Fitting a nanobody to an acetyltransferase family protein

How does a binder cover oily side chains without stranding the polar groups beside them? Burying nonpolar surface is favorable, but a charge or backbone group taken out of water needs a new partner. Our site, on an acetyltransferase family protein from Bacillota, mixes both kinds of chemistry. Every structure and binding outcome here is a computed prediction, and none is measured in an experiment.

Target sequence: MIYKVTKNEQLNTCLDIIHKSFQTVADDMNLTKENCPSHTAFMPLRKLQNQFENGNSMFLYEHVNAPVGYFSLSVNDDSAEINNLSVLPDYRHLGIGKELVSFAVDYCKKTLDLNKIKIGIVEENTVLKEWYKALGFVHTGTRKYEHLPFTVGFMELEL

Starting nanobody sequence: QVQLVESGGGLVQAGGSLRLSCAASGSTSSIVAMGWYRQAPGKQRDFLAVIGSDGSTNYADSVKGRFTISRDNAKNTAYLQMNSLKVEDTAVYYCAAASLDDGGFSYWGQGTQVTVSS

The predicted pose of the binder on its target:
């Protein structure tokens, strides 16, 4: 079951899922607070609070009475970006990530009446890029930021 | 679940060739991509090649023309043919896969060592 976050108190649960999910990604890439302090695995609570206060829609996935998955949407003009798609390591391989993306697509199309959904990924994670491609996303570009040890890849899906 | 087992690593002279294999087992019908990465000591894991379920391929510029990825769907196995090997190709080579069932997270093998001697 996927439900919208409506209370500030729920943000600690969201953050815990984000940290635990992205810690495995950071470990695979040898990223630490020292060499990549802006990595999602190290997201401070205040950043998540600011996103909530700015009106980002945040969602939790509940599995057998426990929240185990997360994502958020930030809306700009006629598009939304999926941010911080997360599934707790022990709950991977259950199709939860696909369910979260499918929900996000439906929500953006039917509830928000948007034309496009977007994502940013680590460009060097080519297998993840193929995963989104299999869900219908197309690669649209890249950007290298001075303070990141990786290239950001952009992908989008027309709704 | 998907399990990945790499094989075919070893010691090879510069200019030589080596073929790596990655056998996938488990829920293999849901695999949408298989790929190869490598990691030299003290460096980040580098992308080398990927092959999608539709047969499309993509390569890192550093290995384009020397390495070829392929797959045998009947065996659920991906291959990396490495030609014109250089000392700089010395690394642990990892197979990776993505499954639609995995929520956007990759499976990784344990890695196989490739050592290129001059």
């Amino acid at each position: 079951m996927i439900y919208k976050v409506t209370k500030n108190e729920q943000l600690n649960t969201c953050l815990d899922i984000i940290h635990k999910s992205f810690q495995t990604v950071a470990d695979d890439m040898n990223l630490t607070k020292e060499n990549c302090p802006s990595h999602t695995a190290f997201m401070p609570l205040r950043k998540l609070q600011n996103q909530f206060e700015n009106g980002n829609s945040m969602f939790l996935y509940e599995h057998v009475n426990a929240p185990v998955g997360y994502f958020s949407l930030s809306v700009n003009d006629d598009s939304a970006e999926i941010n911080n798609l997360s599934v707790l390591p022990d709950y991977r391989h259950l199709g939860i990530g696909k369910e979260l993306v499918s929900f996000a697509v439906d929500y953006c199309k039917k509830t928000l009446d948007l034309n496009k959904i977007k994502i940013g990924i680590v460009e060097e994670n080519t297998v993840l890029k193929e995963w989104y491609k299999a869900l219908g996303f197309v690669h649209t570009g890249t950007r290298k930021y001075e303070h990141l040890p990786f290239t950001v890849g952009f992908m989008e899906l027309e709704l | 679940q998907v399990q990945l087992v790499e094989s075919g690593g070893g010691l090879v002279q510069a200019g030589g060739s080596l073929r790596l294999s990655c056998a996938a087992s488990g829920s293999t019908s849901s695999i949408v991509a298989m790929g190869w990465y490598r990691q030299a000591p003290g460096k980040q894991r580098d992308f080398l090649a990927v092959i999608g379920s539709d047969g499309s391929t993509n390569y890192a510029d550093s290995v384009k023309g020397r390495f070829t990825i392929s797959r045998d769907n009947a065996k659920n196995t991906a291959y990396l043919q490495m030609n014109s090997l250089k000392v700089e190709d010395t690394a642990v080579y990892y197979c990776a896969a993505a499954s639609l069932d995995d929520g956007g997270f990759s499976y990784w093998g344990q890695g196989t060592q490739v050592t290129v001697s001059s």

Numbering runs sequentially along each chain and follows no antibody scheme.

At the start, the binder's CDR1 loop lays Val32 against target Trp131 and Ala134, and Ala33 against target Glu130. Binder Tyr37, Phe47 and Val50 gather around target Thr126. The CDR3 loop reaches target Val87, Arg92, His93, Gly95, Val127, Trp131 and Leu135. Each step mutates the current lead, initially this design, and is judged against it.

Step 1. Q: What is the predicted binding verdict on G103L+F105K+S106T? A: Indifferent, with no real change. In CDR3, Leu103 settles against target Leu85 and Trp131, which glycine only grazed, and Thr106 rests on target Val127. Lys105, however, gives up the phenylalanine's contacts with target Val87 and Arg92, and the binder shifts. Gains and losses may cancel, and the current lead stays.

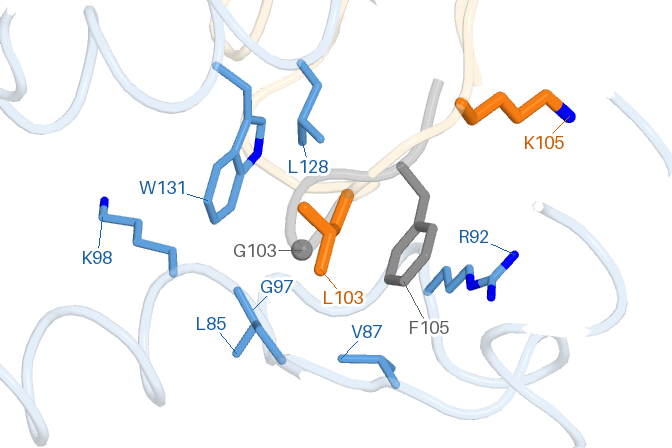
G103L and F105K near target Leu85, Val87, Arg92 and Trp131, with old side chains gray, new ones orange and target residues blue. These views use one predicted model apiece and draw its polar contacts as dashes; the discussion ignores those that don't recur across predictions.

Step 2. Q: Would swapping the current lead for the S56L variant improve predicted binding? A: No, it is a setback. Ser56, in CDR2, has no steady contact with the target, and the leucine variant cannot be placed reliably. The contacts do not explain this loss.

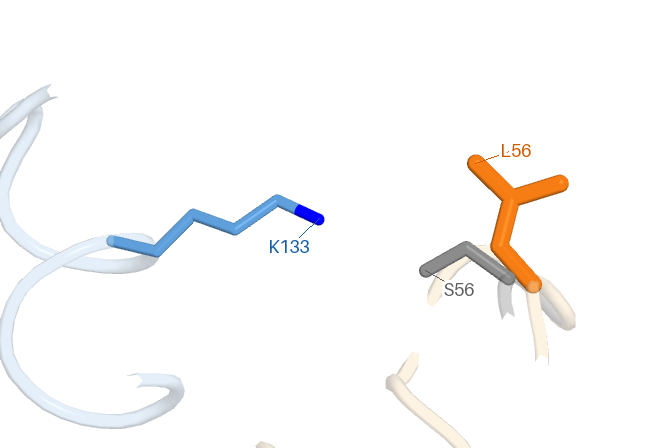
S56L shown with target Lys133.

Step 3. Q: Does S106R hurt predicted binding? A: No, it is essentially unchanged. Binder Ser106 only brushes target Asn125 and Val127, so it may have little to lose. The arginine variant's placement is uncertain, so we cannot claim a new interaction, and it is not kept.

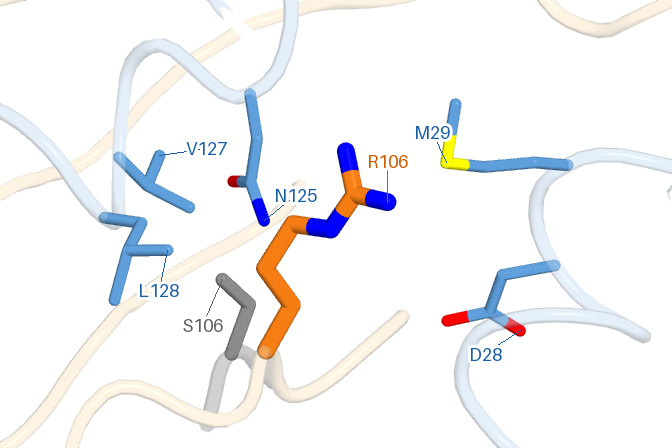
S106R near target Asp28, Met29, Asn125 and Val127.

Step 4. Q: Would you expect A33Q+S99K+F105Y to loosen the binder's hold? A: Yes, the modelled hold loosens. In the current lead, Ala33 sits against target Glu130, Ser99 makes a backbone hydrogen bond to target Trp131, and Phe105 covers target Val87 and Arg92. All three side chains grow, so crowding is possible, but no dependable structure emerges and we cannot blame any one.

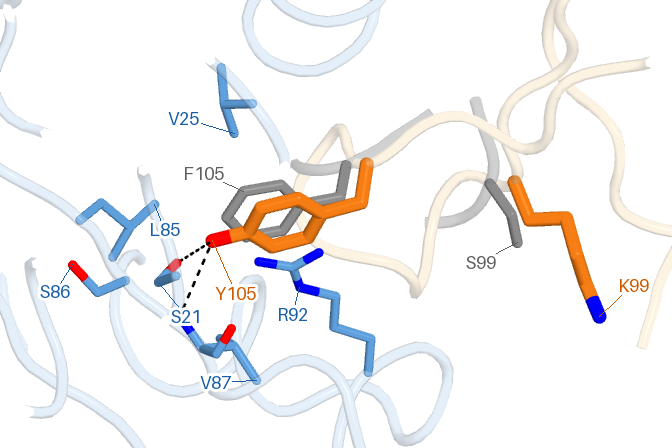
F105Y and S99K with target Leu85, Ser86, Val87 and Arg92.

Step 5. Q: How does L100Y fare in predicted binding? A: Unfavorably, with weaker binding. Leu100, in CDR3, lies against target Leu135, a natural pairing of aliphatic side chains. A longer, flatter tyrosine may fit less well in the loop as it stands, though the variant's position is too uncertain to confirm that.

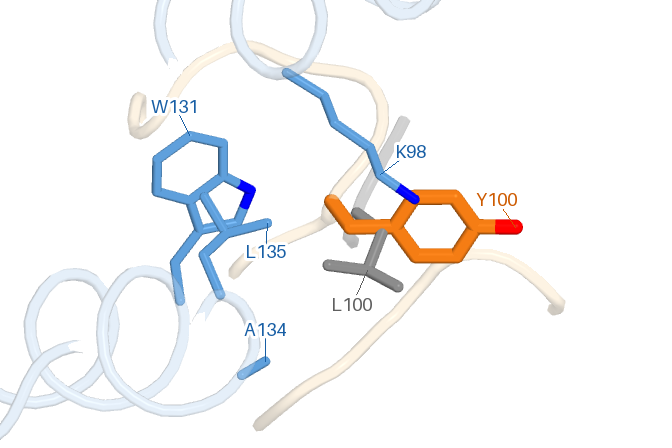
L100Y beside target Lys98, Trp131, Ala134 and Leu135.

Step 6. Q: Would trading the current lead for G104A improve predicted binding? A: No, it sets us back. Binder Gly104 makes only glancing contact with target Leu128 and Trp131, and the alanine variant finds no convincing placement. Perhaps a methyl group costs the loop some of glycine's freedom while burying too little to repay it.

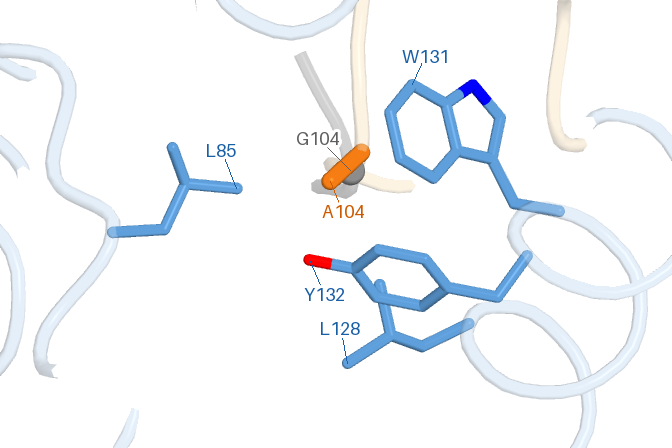
G104A near target Leu85, Leu128, Trp131 and Tyr132.

Step 7. Q: Does G104L hurt predicted binding? A: No, it helps greatly. Leu104 nestles against target Leu85, Gly97 and Trp131, apparently filling a hydrophobic hollow that glycine leaves empty and alanine is probably too short to fill. Elsewhere, binder Gln1 gains a hydrogen bond to the backbone of target His93, Leu100 reaches target Ala134, and Val50 meets target Val127 as binder Ala98 leaves it. This variant becomes the current lead.

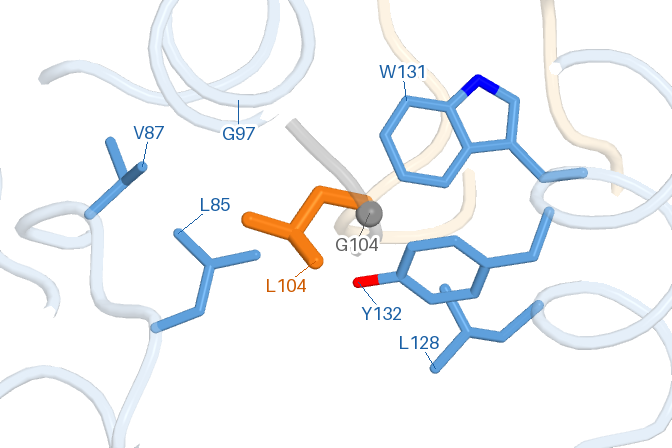
G104L among target Leu85, Val87, Gly97, Leu128 and Trp131.

Step 8. Q: Would you expect A97G+D101E+F105Y to loosen the hold? A: No, the modelled hold tightens. Tyr105 keeps the ring against target Val87 and Arg92 and adds a hydrogen bond to Val87's backbone, a job suited to its hydroxyl. Glu101 preserves the aspartate's salt bridge to target Lys98 and, being longer, also lies against that lysine. Binder position 97 still just skims target Val127, while Asp102 loses a hydrogen bond to target His93 and some packing on target Gly95. We cannot divide the credit, and all three mutations enter the current lead.

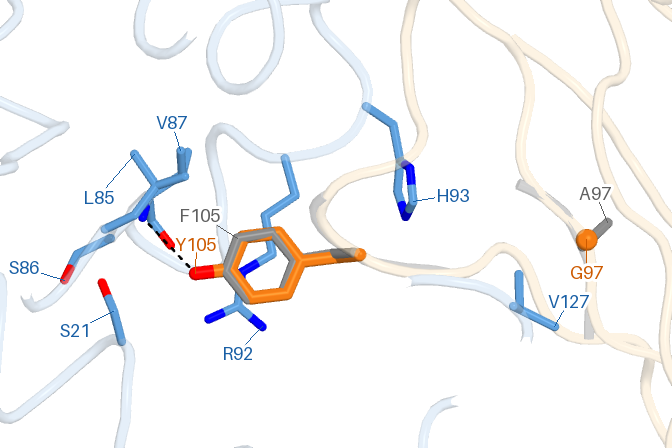
F105Y and A97G with target Val87, Arg92, His93 and Val127.

Step 9. Q: What is the computed verdict on A33V+L104W+Y107T? A: Unfavorable, with much weaker binding. Val33 keeps alanine's contacts with target Val127 and Glu130. Trp104 still touches target Leu85 but exchanges Gly97 and Trp131 for Val87 and Leu128. Thr107 loses the tyrosine's contact with target His93, and binder Val32 comes away from target Trp131 and Ala134. An oversized residue at 104 may lever the binder outward, though the lost ring at 107 could also matter. We keep the current lead.

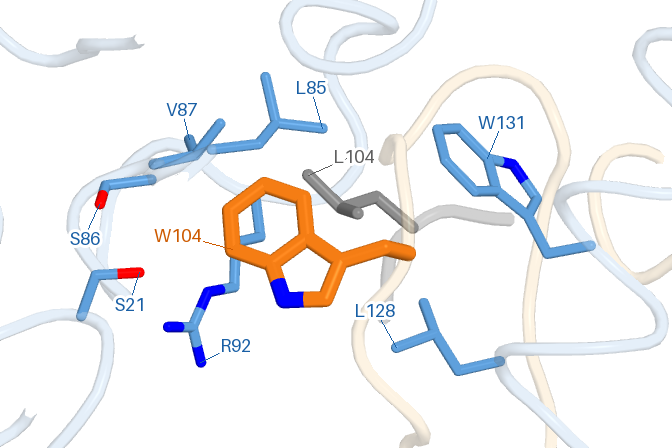
L104W among target Leu85, Val87, Leu128 and Trp131.

Step 10. Q: Would switching to S56E+D102L+S106Q improve predicted binding? A: No, it is a large setback. Binder Asp102 lies against target His93 and hydrogen-bonds to the backbone of target Leu94 and Gly95, which a leucine side chain cannot do. Glu56 could also put like charge near target Glu130, while Ser106 had only faint contacts to lose. With no trustworthy structure, these remain suspicions.

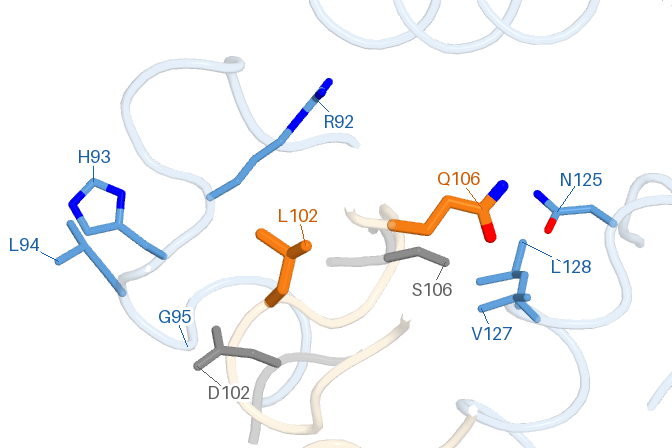
D102L and S106Q near target His93, Leu94, Gly95 and Asn125.

Step 11. Q: Does V32I+S99G+L104I hurt predicted binding? A: Yes, badly. Binder Val32, Ser99 and Leu104 all meet target Trp131, so this step disturbs every side of that contact together. Isoleucine branches closer to the backbone than leucine and may miss the hollow, while glycine may slacken CDR3. The model cannot settle on a complex, leaving the cause open.

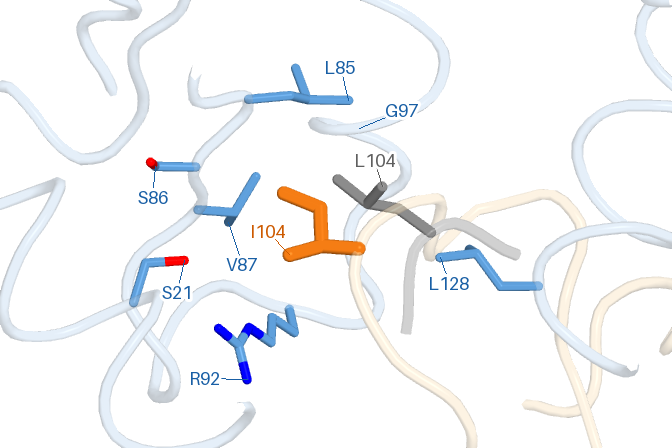
L104I near target Leu85, Val87, Gly97 and Leu128.

Step 12. Q: Would you expect G52H+D102E+Y105Q to loosen the hold? A: Yes, the predicted hold is much looser. His52 adds bulk where CDR2 just reaches target Glu130. Glu102 keeps the charge but may overshoot the backbone of target Leu94 and Gly95, and Gln105 removes the ring from target Val87 and Arg92. No reliable arrangement appears to separate these possibilities.

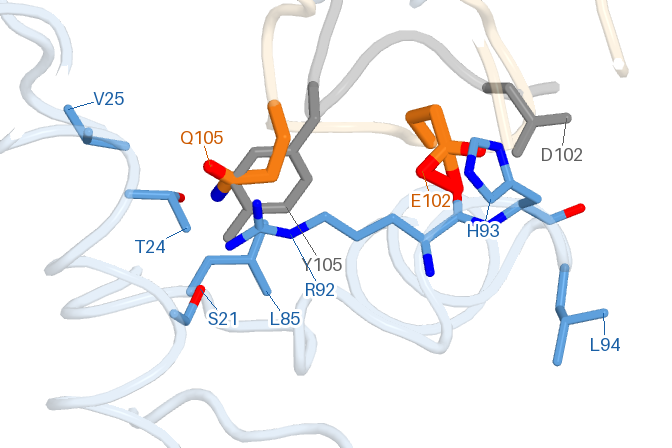
D102E and Y105Q with target Leu85, Arg92, His93 and Leu94.

Step 13. Q: What is the predicted verdict on S99I+L100I+Y105H? A: Indifferent, so the current lead stays. Ile99 and Ile100 retain the backbone hydrogen bonds to target Trp131, and Ile100 still covers target Ala134 and Leu135. His105 leaves target Val87 but lies against Arg92 and hydrogen-bonds to it. Binder Glu101 loses its salt bridge, while binder residues 102, 105 and 106 gain hydrogen bonds to target His93, which may compensate.

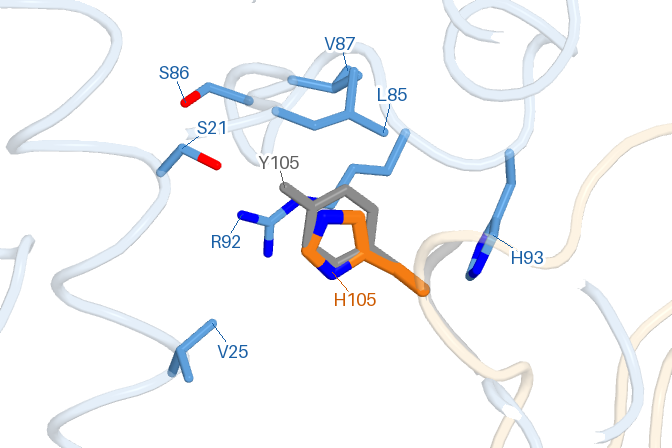
Y105H beside target Val87, Arg92 and His93.

Step 14. Q: Would adopting A96L+S99P+L100Y improve predicted binding? A: No, it is a lateral move and is not kept. Leu96 presses on target Val127, which alanine hardly reached, but binder Ala33 and Tyr37 lose that residue, and Tyr37 also loses its hydrogen bond to target Thr126. Pro99 keeps the bond to target Trp131, presumably through its carbonyl. Tyr100 preserves leucine's contacts and adds target Lys98, so the cost of L100Y in step 5 seems to depend on its surroundings.

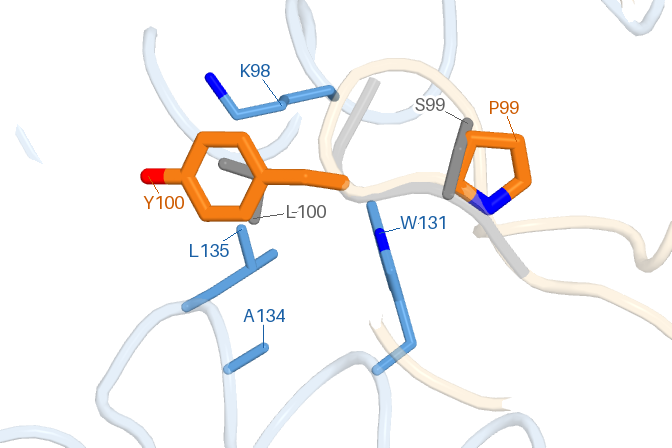
L100Y and S99P near target Lys98, Trp131, Ala134 and Leu135.

Step 15. Q: Does G97A+G103L+Y105P hurt predicted binding? A: Yes, severely. Binder Gly97 lightly touches target Val127, and Gly103 does the same with target Leu128 and Trp131. Replacing both and adding proline may constrain CDR3, while removing the tyrosine's ring and hydroxyl from target Val87 and Arg92. The variant has no dependable placement to check this against.

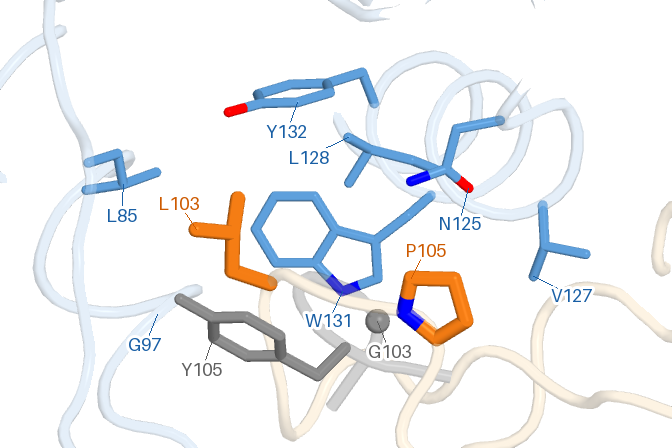
Y105P and G103L with target Leu85, Val127, Leu128 and Trp131.

Step 16. Q: Would you expect L104S+Y105K+S106T to loosen the hold? A: Yes, the modelled hold loosens greatly. The binder docks differently, with Ser104 at target Val25 and Asn125, Lys105 at target Asp28, and Thr106 hydrogen-bonded to target Glu124, Asn125 and Thr126. These new, largely polar contacts apparently cannot replace leucine against target Leu85 and Trp131 and tyrosine against target Val87 and Arg92.

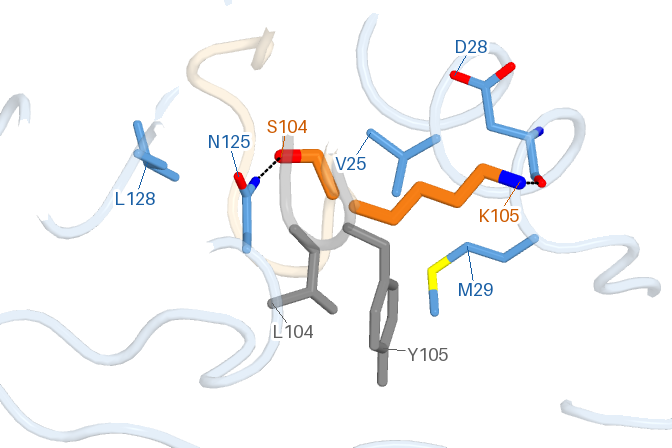
L104S and Y105K near target Val25, Asp28 and Asn125, with the old binder laid onto the new pose.

Step 17. Q: Where does G35Y+Y105W+S106T leave predicted binding? A: Much weaker. Gly35, in CDR1, lies just within reach of target Val127, so a tyrosine may find no room. Trp105 is aromatic but larger and lacks the hydroxyl that suits target Val87's backbone. Thr106 replaces a lightly engaged serine. The complex is too uncertain to single out a cause.

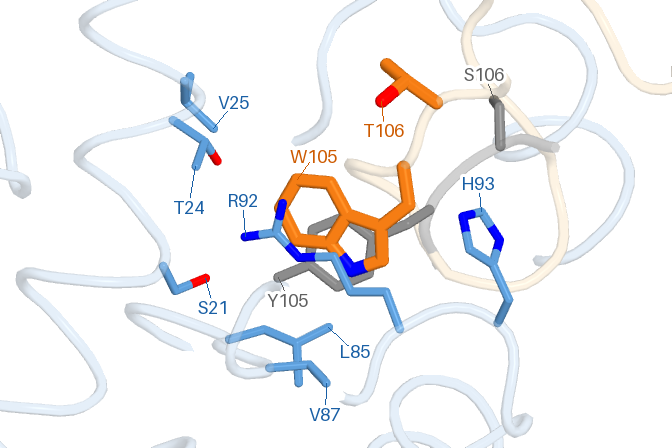
Y105W and S106T with target Leu85, Val87, Arg92 and His93.

Step 18. Q: Would swapping the current lead for Y105V improve predicted binding? A: No, it is a major setback. Val105 still touches target Arg92 but loses both the packing and the hydrogen bond with target Val87. Binder Glu101 also parts from target Lys98. Step 13 tolerated similar losses, but there histidine kept a ring on Arg92 and new hydrogen bonds formed. Valine seems to offer no such compensation.

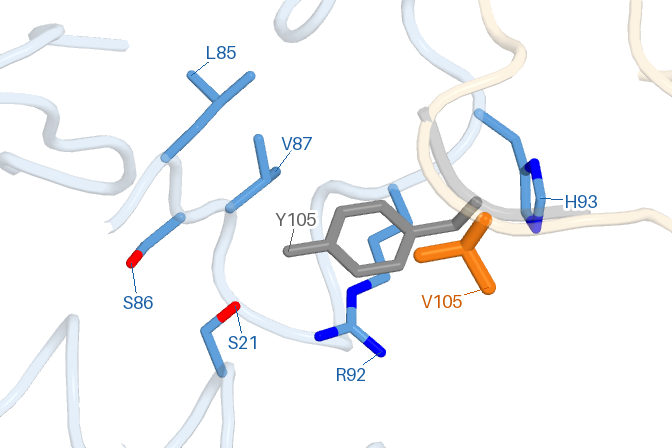
Y105V beside target Leu85, Val87, Arg92 and His93.

The best design overall is the one from step 8, carrying A97G+D101E+G104L+F105Y. Its predicted binding is far better than the start's, and its interface is modelled with confidence.

Final nanobody sequence: QVQLVESGGGLVQAGGSLRLSCAASGSTSSIVAMGWYRQAPGKQRDFLAVIGSDGSTNYADSVKGRFTISRDNAKNTAYLQMNSLKVEDTAVYYCAGASLEDGLYSYWGQGTQVTVSS

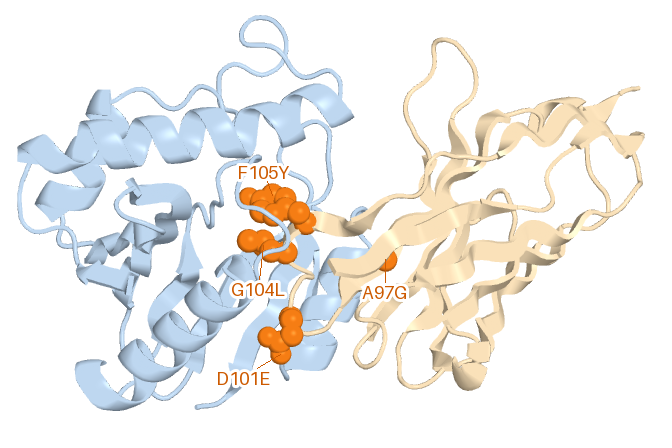
The whole final complex, target pale blue and binder pale orange, with side chains that differ from the start as orange spheres.

So what does this target want? The predictions favor, above all, leucine at binder position 104, against target Leu85, Gly97 and Trp131. Alanine alone does worse than glycine there, and tryptophan, isoleucine and serine appear only in losing combinations. At 105 they favor a ring lying on target Arg92, preferably tyrosine, which also bonds to target Val87's backbone. Histidine is tolerated in one combination, whereas valine alone costs heavily.

Around that core, they favor keeping Asp102 at the backbone of target Leu94 and Gly95, and Tyr107 on target His93, though neither is tested alone. Glu101 pairs with target Lys98, but that bridge appears replaceable. Position 100 suits a hydrophobic side chain over target Ala134 and Leu135, while 99 works through its backbone and accepts varied side chains. Binder Val32, Ala33, Tyr37, Phe47 and Val50 support the interface along target Thr126 to Ala134.

The predictions argue against emptying or overfilling the hollow at 104, and against removing the ring at 105 with nothing in return. More tentatively, they discourage bulk at binder Gly35 and Gly52, and extra negative charge near target Glu130, which already has binder Asp54 close by.